# A nanobody against a bacterial CdiA-CT RNase A domain

A helical methionine, its flexible, greasy side chain lying against the nanobody's CDR2, marks this site on the target, a CdiA-CT RNase A domain-containing protein from Moraxellaceae.

Target sequence: MWVHNADCCGVDQKLIDNLSKPLSKSTKDHIIKRHDYNEIRQQIDTIMNKTGKSKQDAFNMLNLSNRTFFNKNWDQNTIVKATEYAKQDAIGKNVTSGNHTVVYRGEKITINISNDRKVSTAYGHYKYNINDF

Starting nanobody: EVQLVESGGGLVQPGGSLTLSCAASGFTVSDDNMAWYRQAPGKKRELVAGIIYSGGTLYMDSVKGRFTISRDNAKNSVYLQMNSLRAEDTAVYYCARLLFFYSSDDDEDHWGQGTLVTVSS

Here is the predicted structure of the unmutated complex.
């Protein structure tokens, strides 16, 4: 007679099923659009170039004053790998919803797990002001 | 599958008002950049108004003060309120979901079928 680990250990099977899958393109796009320093710099430049608005106006339009970021030297592949690492850590610790913070390559990063056991977003902990862009 | 369905176009007299609606499915409008574009016969499609994922809005100069873009996250919809309409506002209006806040060549962008607005003097 086999003993299932899920029955034995109180493991949330929906968490395992959803977080064991690679991040969807939609989720990667959501994270990058909001928390990748290099992407946000590009968004600021595009707003200024196409609309003539000032950097301050672009910064305000993007609502960046309280936004936190991944390390500005990280490329998108590194951001995705950090997020995948945090997903594996959440599975191992049975983190079923809410914010989960890990250290990846010496940097704190946080993922949010929705009540549907899916990653809703991820972010780093760097604050950059307008002069950093 | 992403779908955008525009409605609310029609014939209106100069000085009149119209509300365009864009019902979205397959994504959450508050997560993305949404925009209204228009195209008059023989002209290039042009950005009219946008609402970016963060909530910021932008308008082309010729419509500022007359048009208002908004979204209703509960209905997953985007609106364009058009007031003080002029003959030059006559065009097919398109709702767009943009990966970047406006698009030129991005295959990730999605467009509705368009709704015709005619302003006749």
């Amino acid at each position: 007679m086999w003993v299932h680990n899920a029955d034995c250990c109180g493991v949330d099977q929906k968490l395992i099923d959803n977080l064991s899958k690679p991040l969807s393109k939609s989720t990667k796009d959501h994270i990058i659009k909001r928390h990748d320093y290099n992407e946000i710099r590009q968004q600021i430049d595009t707003i200024m170039n196409k609309t003539g608005k000032s950097k301050q106006d672009a910064f305000n339009m993007l609502n960046l004053s309280n936004r936190t970021f991944f390390n500005k030297n990280w490329d998108q592949n590194t951001i995705v790998k950090a997020t995948e690492y945090a997903k594996q850590d959440a599975i191992g610790k049975n983190v079923t919803s809410g914010n989960h913070t890990v250290v990846y390559r010496g940097e704190k990063i946080t993922i949010n797990i929705s009540n549907d056991r899916k990653v809703s977003t991820a972010y780093g902990h760097y604050k950059y002001n307008i002069n950093d862009f | 599958e992403v779908q955008l369905v525009e409605s609310g176009g029609g014939l209106v007299q100069p000085g009149g008002s119209l509300t365009l609606s864009c019902a979205a499915s397959g994504f959450t409008v508050s997560d993305d950049n949404m925009a209204w574009y228009r195209q008059a016969p023989g002209k290039k499609r042009e950005l009219v108004a946008g609402i970016i994922y963060s909530g910021g809005t932008l308008y082309m100069d010729s419509v500022k003060g007359r048009f208002t873009i908004s979204r209703d996250n509960a209905k997953n919809s985007v609106y364009l309120q058009m007031n003080s309409l002029r003959a030059e506002d006559t065009a097919v209006y398109y709702c767009a979901r943009l990966l970047f806040f406006y698009s030129s060549d991005d295959d990730e962008d999605h467009w509705g079928q368009g709704t015709l607005v005619t302003v006749s003097s």

All structures and outcomes here are computed predictions, untested by experiment. Numbering runs sequentially along each chain, without an antibody scheme.

At the start, binder I52 and L58 rest on that methionine, M61, while binder Y53 lies against target K33, R34 and L62. In CDR1, D31 and D32 form salt bridges with target R34 and K33, respectively.

1. F100L/F101H/Y102D, in CDR3, probably boosts affinity, according to the model. F100 and F101 only graze the target, whereas L100 nestles against target Q43 and I47, with a backbone hydrogen bond to T46, and H101 meets target Q42. Position 102 gives up its packing on target T46 and K50, and the pose shifts. The smaller residues may fit this helix better, though the credit cannot be divided. All three carry forward in the running best.

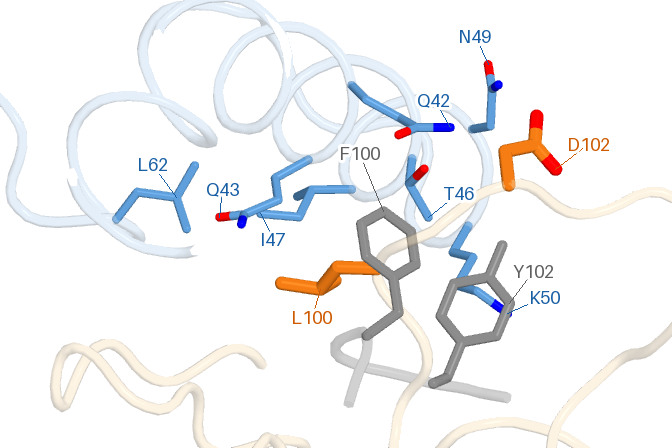
F100L and Y102D, with old side chains gray, new ones orange, and target residues including Q43, T46, I47 and K50 blue. These views use one predicted model apiece and draw its polar contacts as dashes; the text follows the consensus of the predictions, so the two can differ.

2. D102Y leaves predicted binding basically where it is. The aspartate only brushes target Q42, and the tyrosine finds no lasting partner, although binder L100 adds packing on target T46. Position 102 seems to matter little in this pose, and the running best keeps D102.

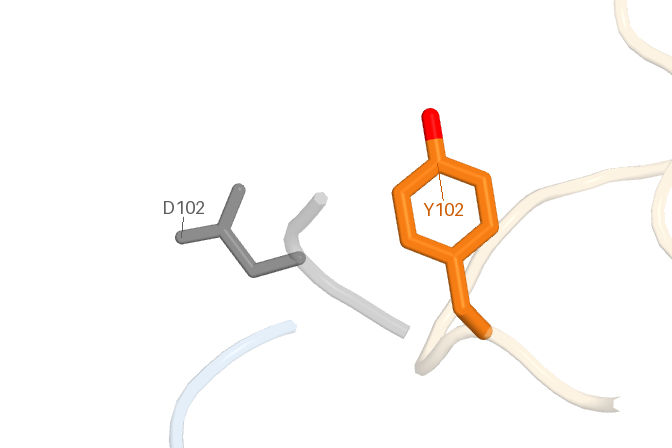
D102Y, with the old binder laid onto the new pose and no target residue near enough to draw.

3. Compared with the running best, the binder carrying Y59D shows a gain in predicted affinity. This CDR2 position goes from no steady contact to a backbone hydrogen bond with target K53. Binder M60 and L99 pick up target T51 and K50, while binder I52 loses target L62. An acid plausibly suits this lysine-bearing stretch, even without a salt bridge of its own. D59 is kept.

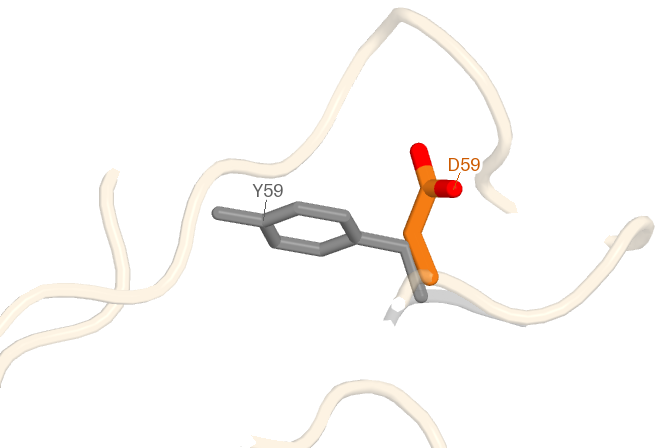
Y59D, with no target residue close enough to be shown.

4. Y53R/S54Y/L99T is predicted to be very harmful to binding. In the running best, Y53 hydrogen-bonds to target Q43 and the K33 backbone, S54 to the target M61 backbone, and L99, through its main chain, to target K50. The variant cannot be placed reliably, so its contacts are unknown. Arginine beside target K33 and R34 may be repelled, but any of the three mutations could be responsible. None is retained.

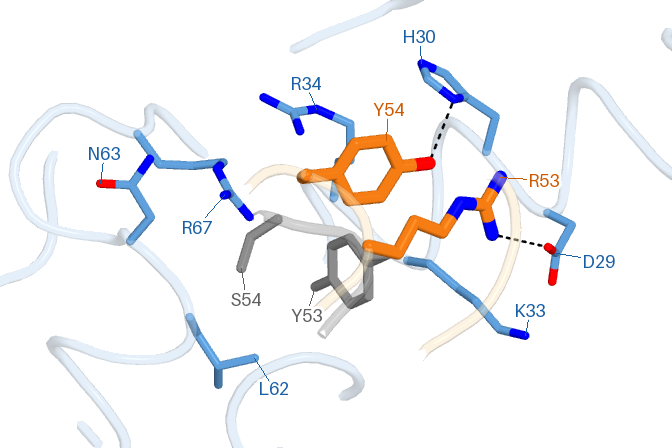
S54Y and Y53R, with target residues including K33, R34, L62 and R67.

5. Variant S54G/L58V/H101F gives a large loss of predicted affinity. It removes the serine hydroxyl that bonds to the target M61 backbone, shortens the leucine lying across target T51 and M61, and replaces a histidine that now bonds to target E39. No trustworthy pose emerges to show which loss matters most, and the running best stands.

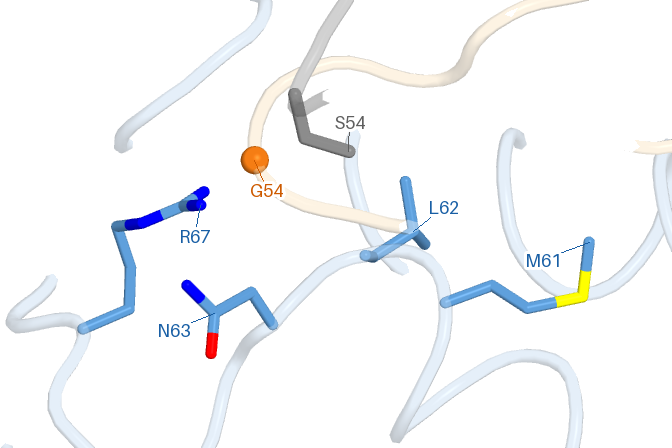
S54G beside target M61, L62, N63 and R67.

6. Per the model, L58Q/L100F probably lowers affinity a great deal. Both leucines cover nonpolar surface, L58 at target M61 and L100 at target I47. Glutamine may be too polar for the first patch and phenylalanine too bulky for the second, but the modelled complex is too uncertain to tell. Both leucines stay.

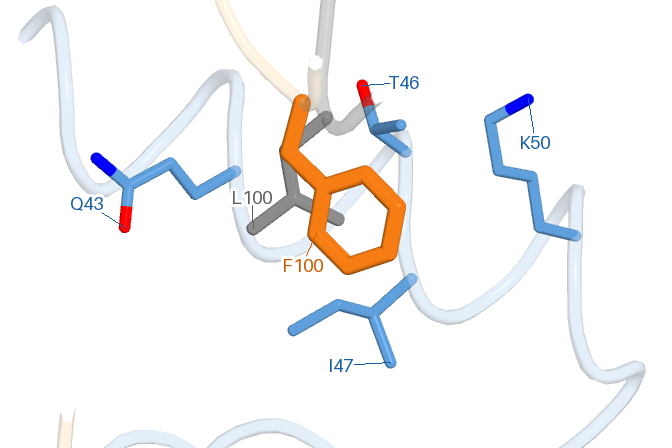
L100F beside target Q43, T46, I47 and K50.

7. L58I/D59Q/L100Y pushes predicted binding sharply downward. The mutations move a side-chain branch over target M61, remove the charge near target K53, and put a ring where leucine meets target Q43 and I47. Without a dependable pose there are no new contacts to read, so a dislike of aromatics at 100 remains a suspicion. The variant is dropped.

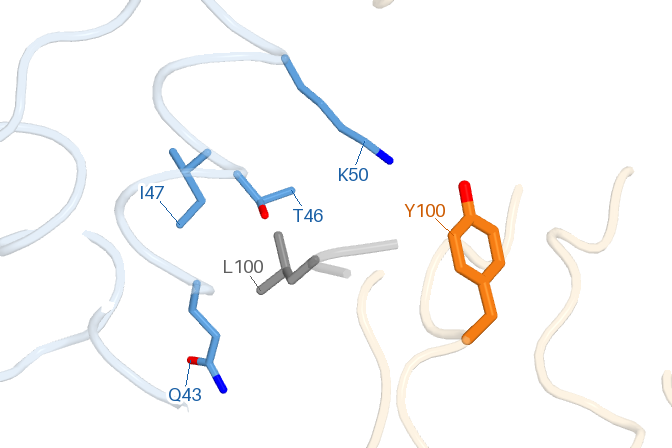
L100Y laid onto the earlier design's pose, with target Q43, T46, I47 and K50.

8. Against the running best, the binder carrying I52S/D102Y shows a large gain in predicted affinity. Like isoleucine, S52 touches target M61, but it also hydrogen-bonds to that residue's backbone. Nearby, binder G56 pairs main chain to main chain with M61, binder S54 trades packing on target L62 for a bond to its backbone, and binder Y53 reaches target R67. Y102 makes no steady contact and was neutral in variant 2, so I52S is the likely cause, perhaps by letting CDR2 settle closer. Both mutations carry forward.

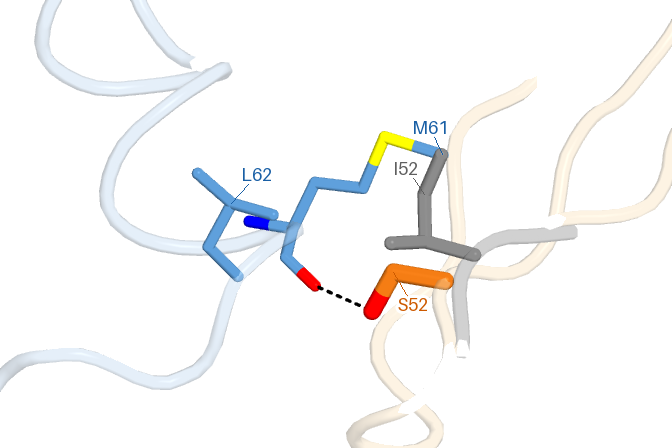
I52S beside target M61 and L62.

9. For modelled binding, D59Y/L100F/H101F is severely harmful. It replaces the residues holding target K53 (D59), target Q43, T46 and I47 (L100), and target E39 and Q42 (H101), and no convincing pose remains. This variant is simply the starting sequence plus I52S, so the serine apparently cannot carry the interface alone. The running best is unchanged.

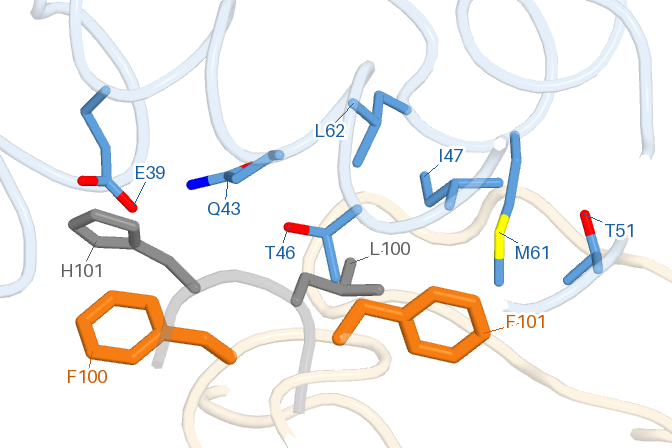
L100F and H101F laid onto the earlier design's pose, with target residues including E39, Q43, T46 and I47.

10. Variant S54Y/L58F brings a steep fall in predicted affinity. Y54 still contacts target N63 but lacks serine's bond to the target L62 backbone. F58 keeps leucine's partners and adds target K53, yet binder G56 loses its main-chain bond to target M61. One or both rings may prop CDR2 away from the target backbone. Neither is kept.

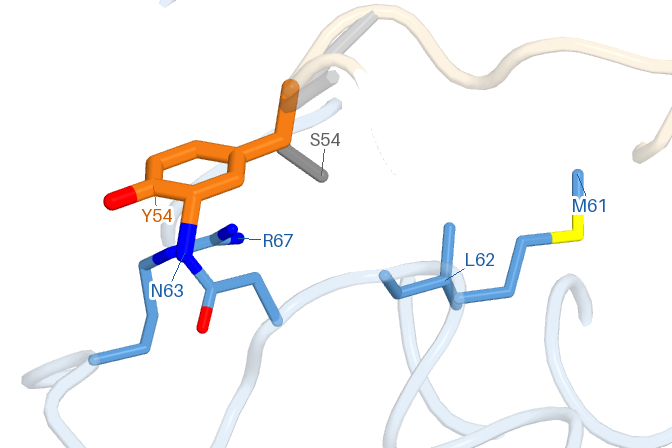
S54Y with target M61, L62, N63 and R67.

11. The model suggests that G55Y/T57I greatly lowers affinity. Position 55 skims target N63 before and after, and position 57 loses a faint touch on target M61, which explains little. Elsewhere, framework Y37 and L47 gain contacts, while the salt bridge from binder D31 to target R34 and the bond from binder Y53 to target R67 disappear. The nanobody may be sitting differently, and the variant is set aside.

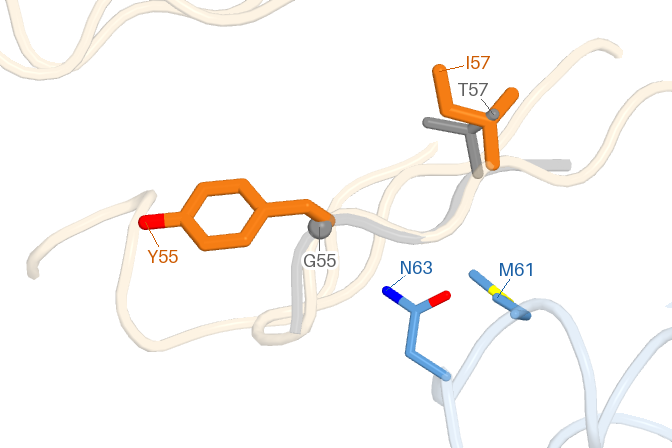
G55Y and T57I beside target M61 and N63.

12. D32E/G56V/S104Y drives computed binding far down. E32 turns a glancing contact with target K33 into a salt bridge, and position 104, previously free, packs against target I32. However, V56 merely leans on target M61 where glycine made a backbone bond, and binder Y53, S54 and L99 each lose a hydrogen bond. The new peripheral contacts seem a poor exchange for that network, and the running best holds.

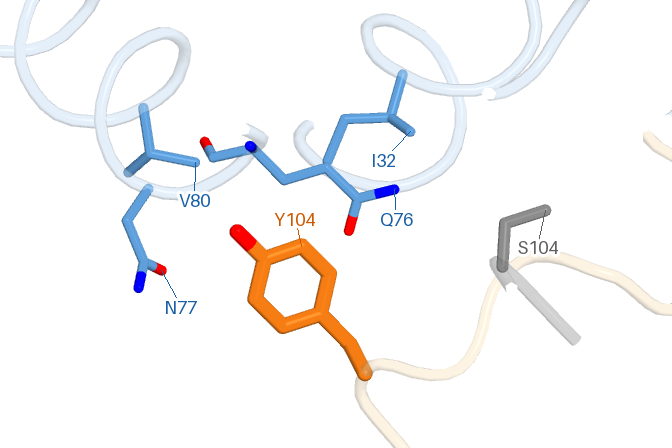
S104Y, with the old binder laid onto the new pose, near target I32, Q76, N77 and V80.

13. Relative to the running best, the binder carrying G55T/L99V/L100S shows a loss of predicted affinity. T55 gains a hydrogen bond to target N63 and V99 preserves the backbone bond to target K50, but S100 hardly reaches target Q43 and abandons T46 and I47. Binder D31 and Y53 also lose their links to target R34 and R67. Lost leucine packing is a plausible cause, though it is not isolated. The mutations are discarded.

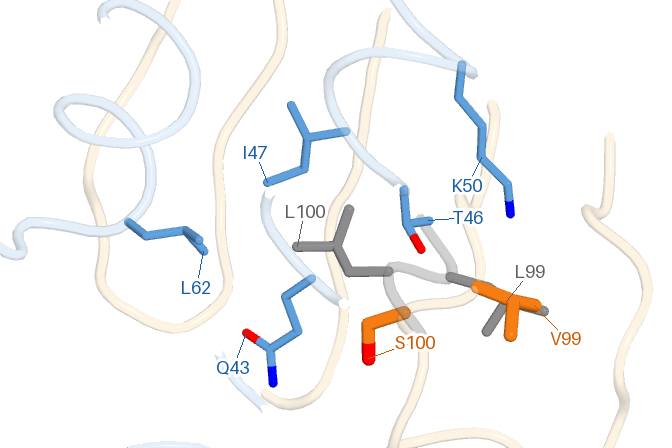
L100S and L99V with target Q43, T46, I47, K50 and L62.

14. S54W/L98E is expected to do binding serious harm. E98 converts a marginal contact into a salt bridge with target K50, but binder L99 loses its bond to that lysine. W54 lies against target N63 and R67 without serine's hydrogen bonds, and binder Y53 comes off target L62. Bulk at 54 again looks unwelcome, although E98 may share the blame. Neither carries forward.

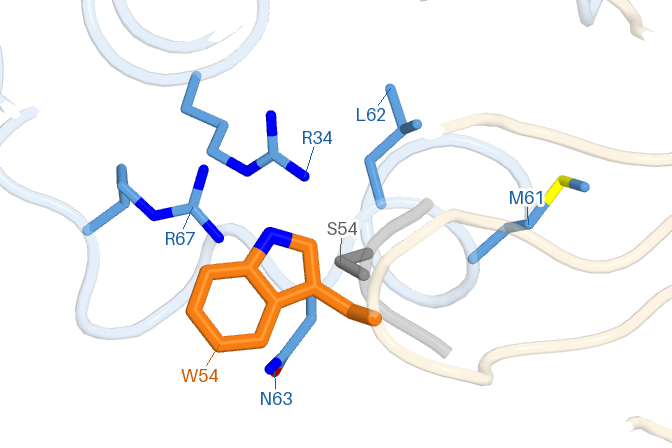
S54W among target R34, M61, L62, N63 and R67.

15. H101F alone yields a large loss of predicted affinity. Histidine both touches and hydrogen-bonds to target E39 and Q42. Phenylalanine can only pack, and does so against target D29, I32, K33 and E39, while binder Y53, S54 and L100 each lose a contact. The ring nitrogens probably hold CDR3 in register on this polar part of the helix. H101 stays.

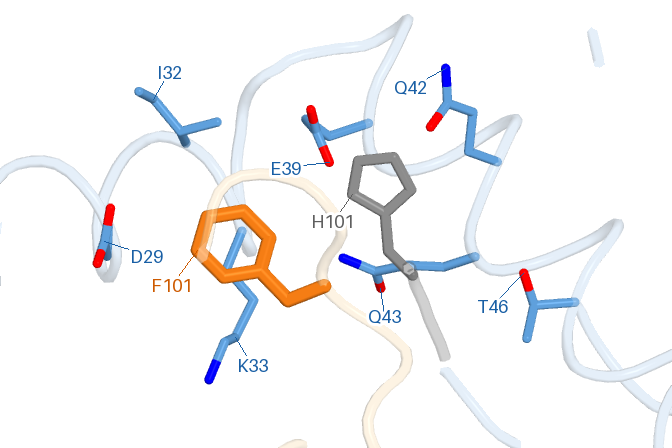
H101F with target residues including D29, I32, K33, E39 and Q42.

The best design overall is variant 8, which differs from the start by I52S/Y59D/F100L/F101H, position 102 having returned to tyrosine. It is predicted to bind far better than the start, with a confidently modelled interface.

Final nanobody: EVQLVESGGGLVQPGGSLTLSCAASGFTVSDDNMAWYRQAPGKKRELVAGISYSGGTLDMDSVKGRFTISRDNAKNSVYLQMNSLRAEDTAVYYCARLLLHYSSDDDEDHWGQGTLVTVSS

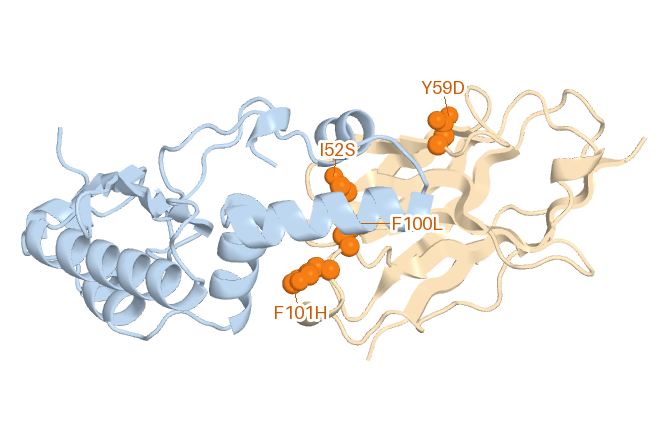
The whole final complex, target pale blue and binder pale orange, with side chains that differ from the start as orange spheres.

The predictions favor a compact CDR2 that hydrogen-bonds along target M61, L62 and N63, with serines at 52 and 54 and glycine at 56. Around these, binder Y53 supplies aromatic packing and polar bonds, L58 covers target T51 and M61, and the binder's acids sit near positive charges, D31 at target R34 and D59 and D61 at target K53. In CDR3, they favor leucine at 100 against target Q43 and I47 and histidine at 101 against target E39 and Q42, while 102 accepts either aspartate or tyrosine.

The case is clearest for binder D59 and H101, followed by S52; the other preferences rest on contacts and combined mutations. The predictions argue against phenylalanine at 101 and, less directly, against bulk at 54 to 56 or an aromatic or small polar residue at 100. An extra salt bridge does not appear to make up for disturbing the backbone hydrogen bonds.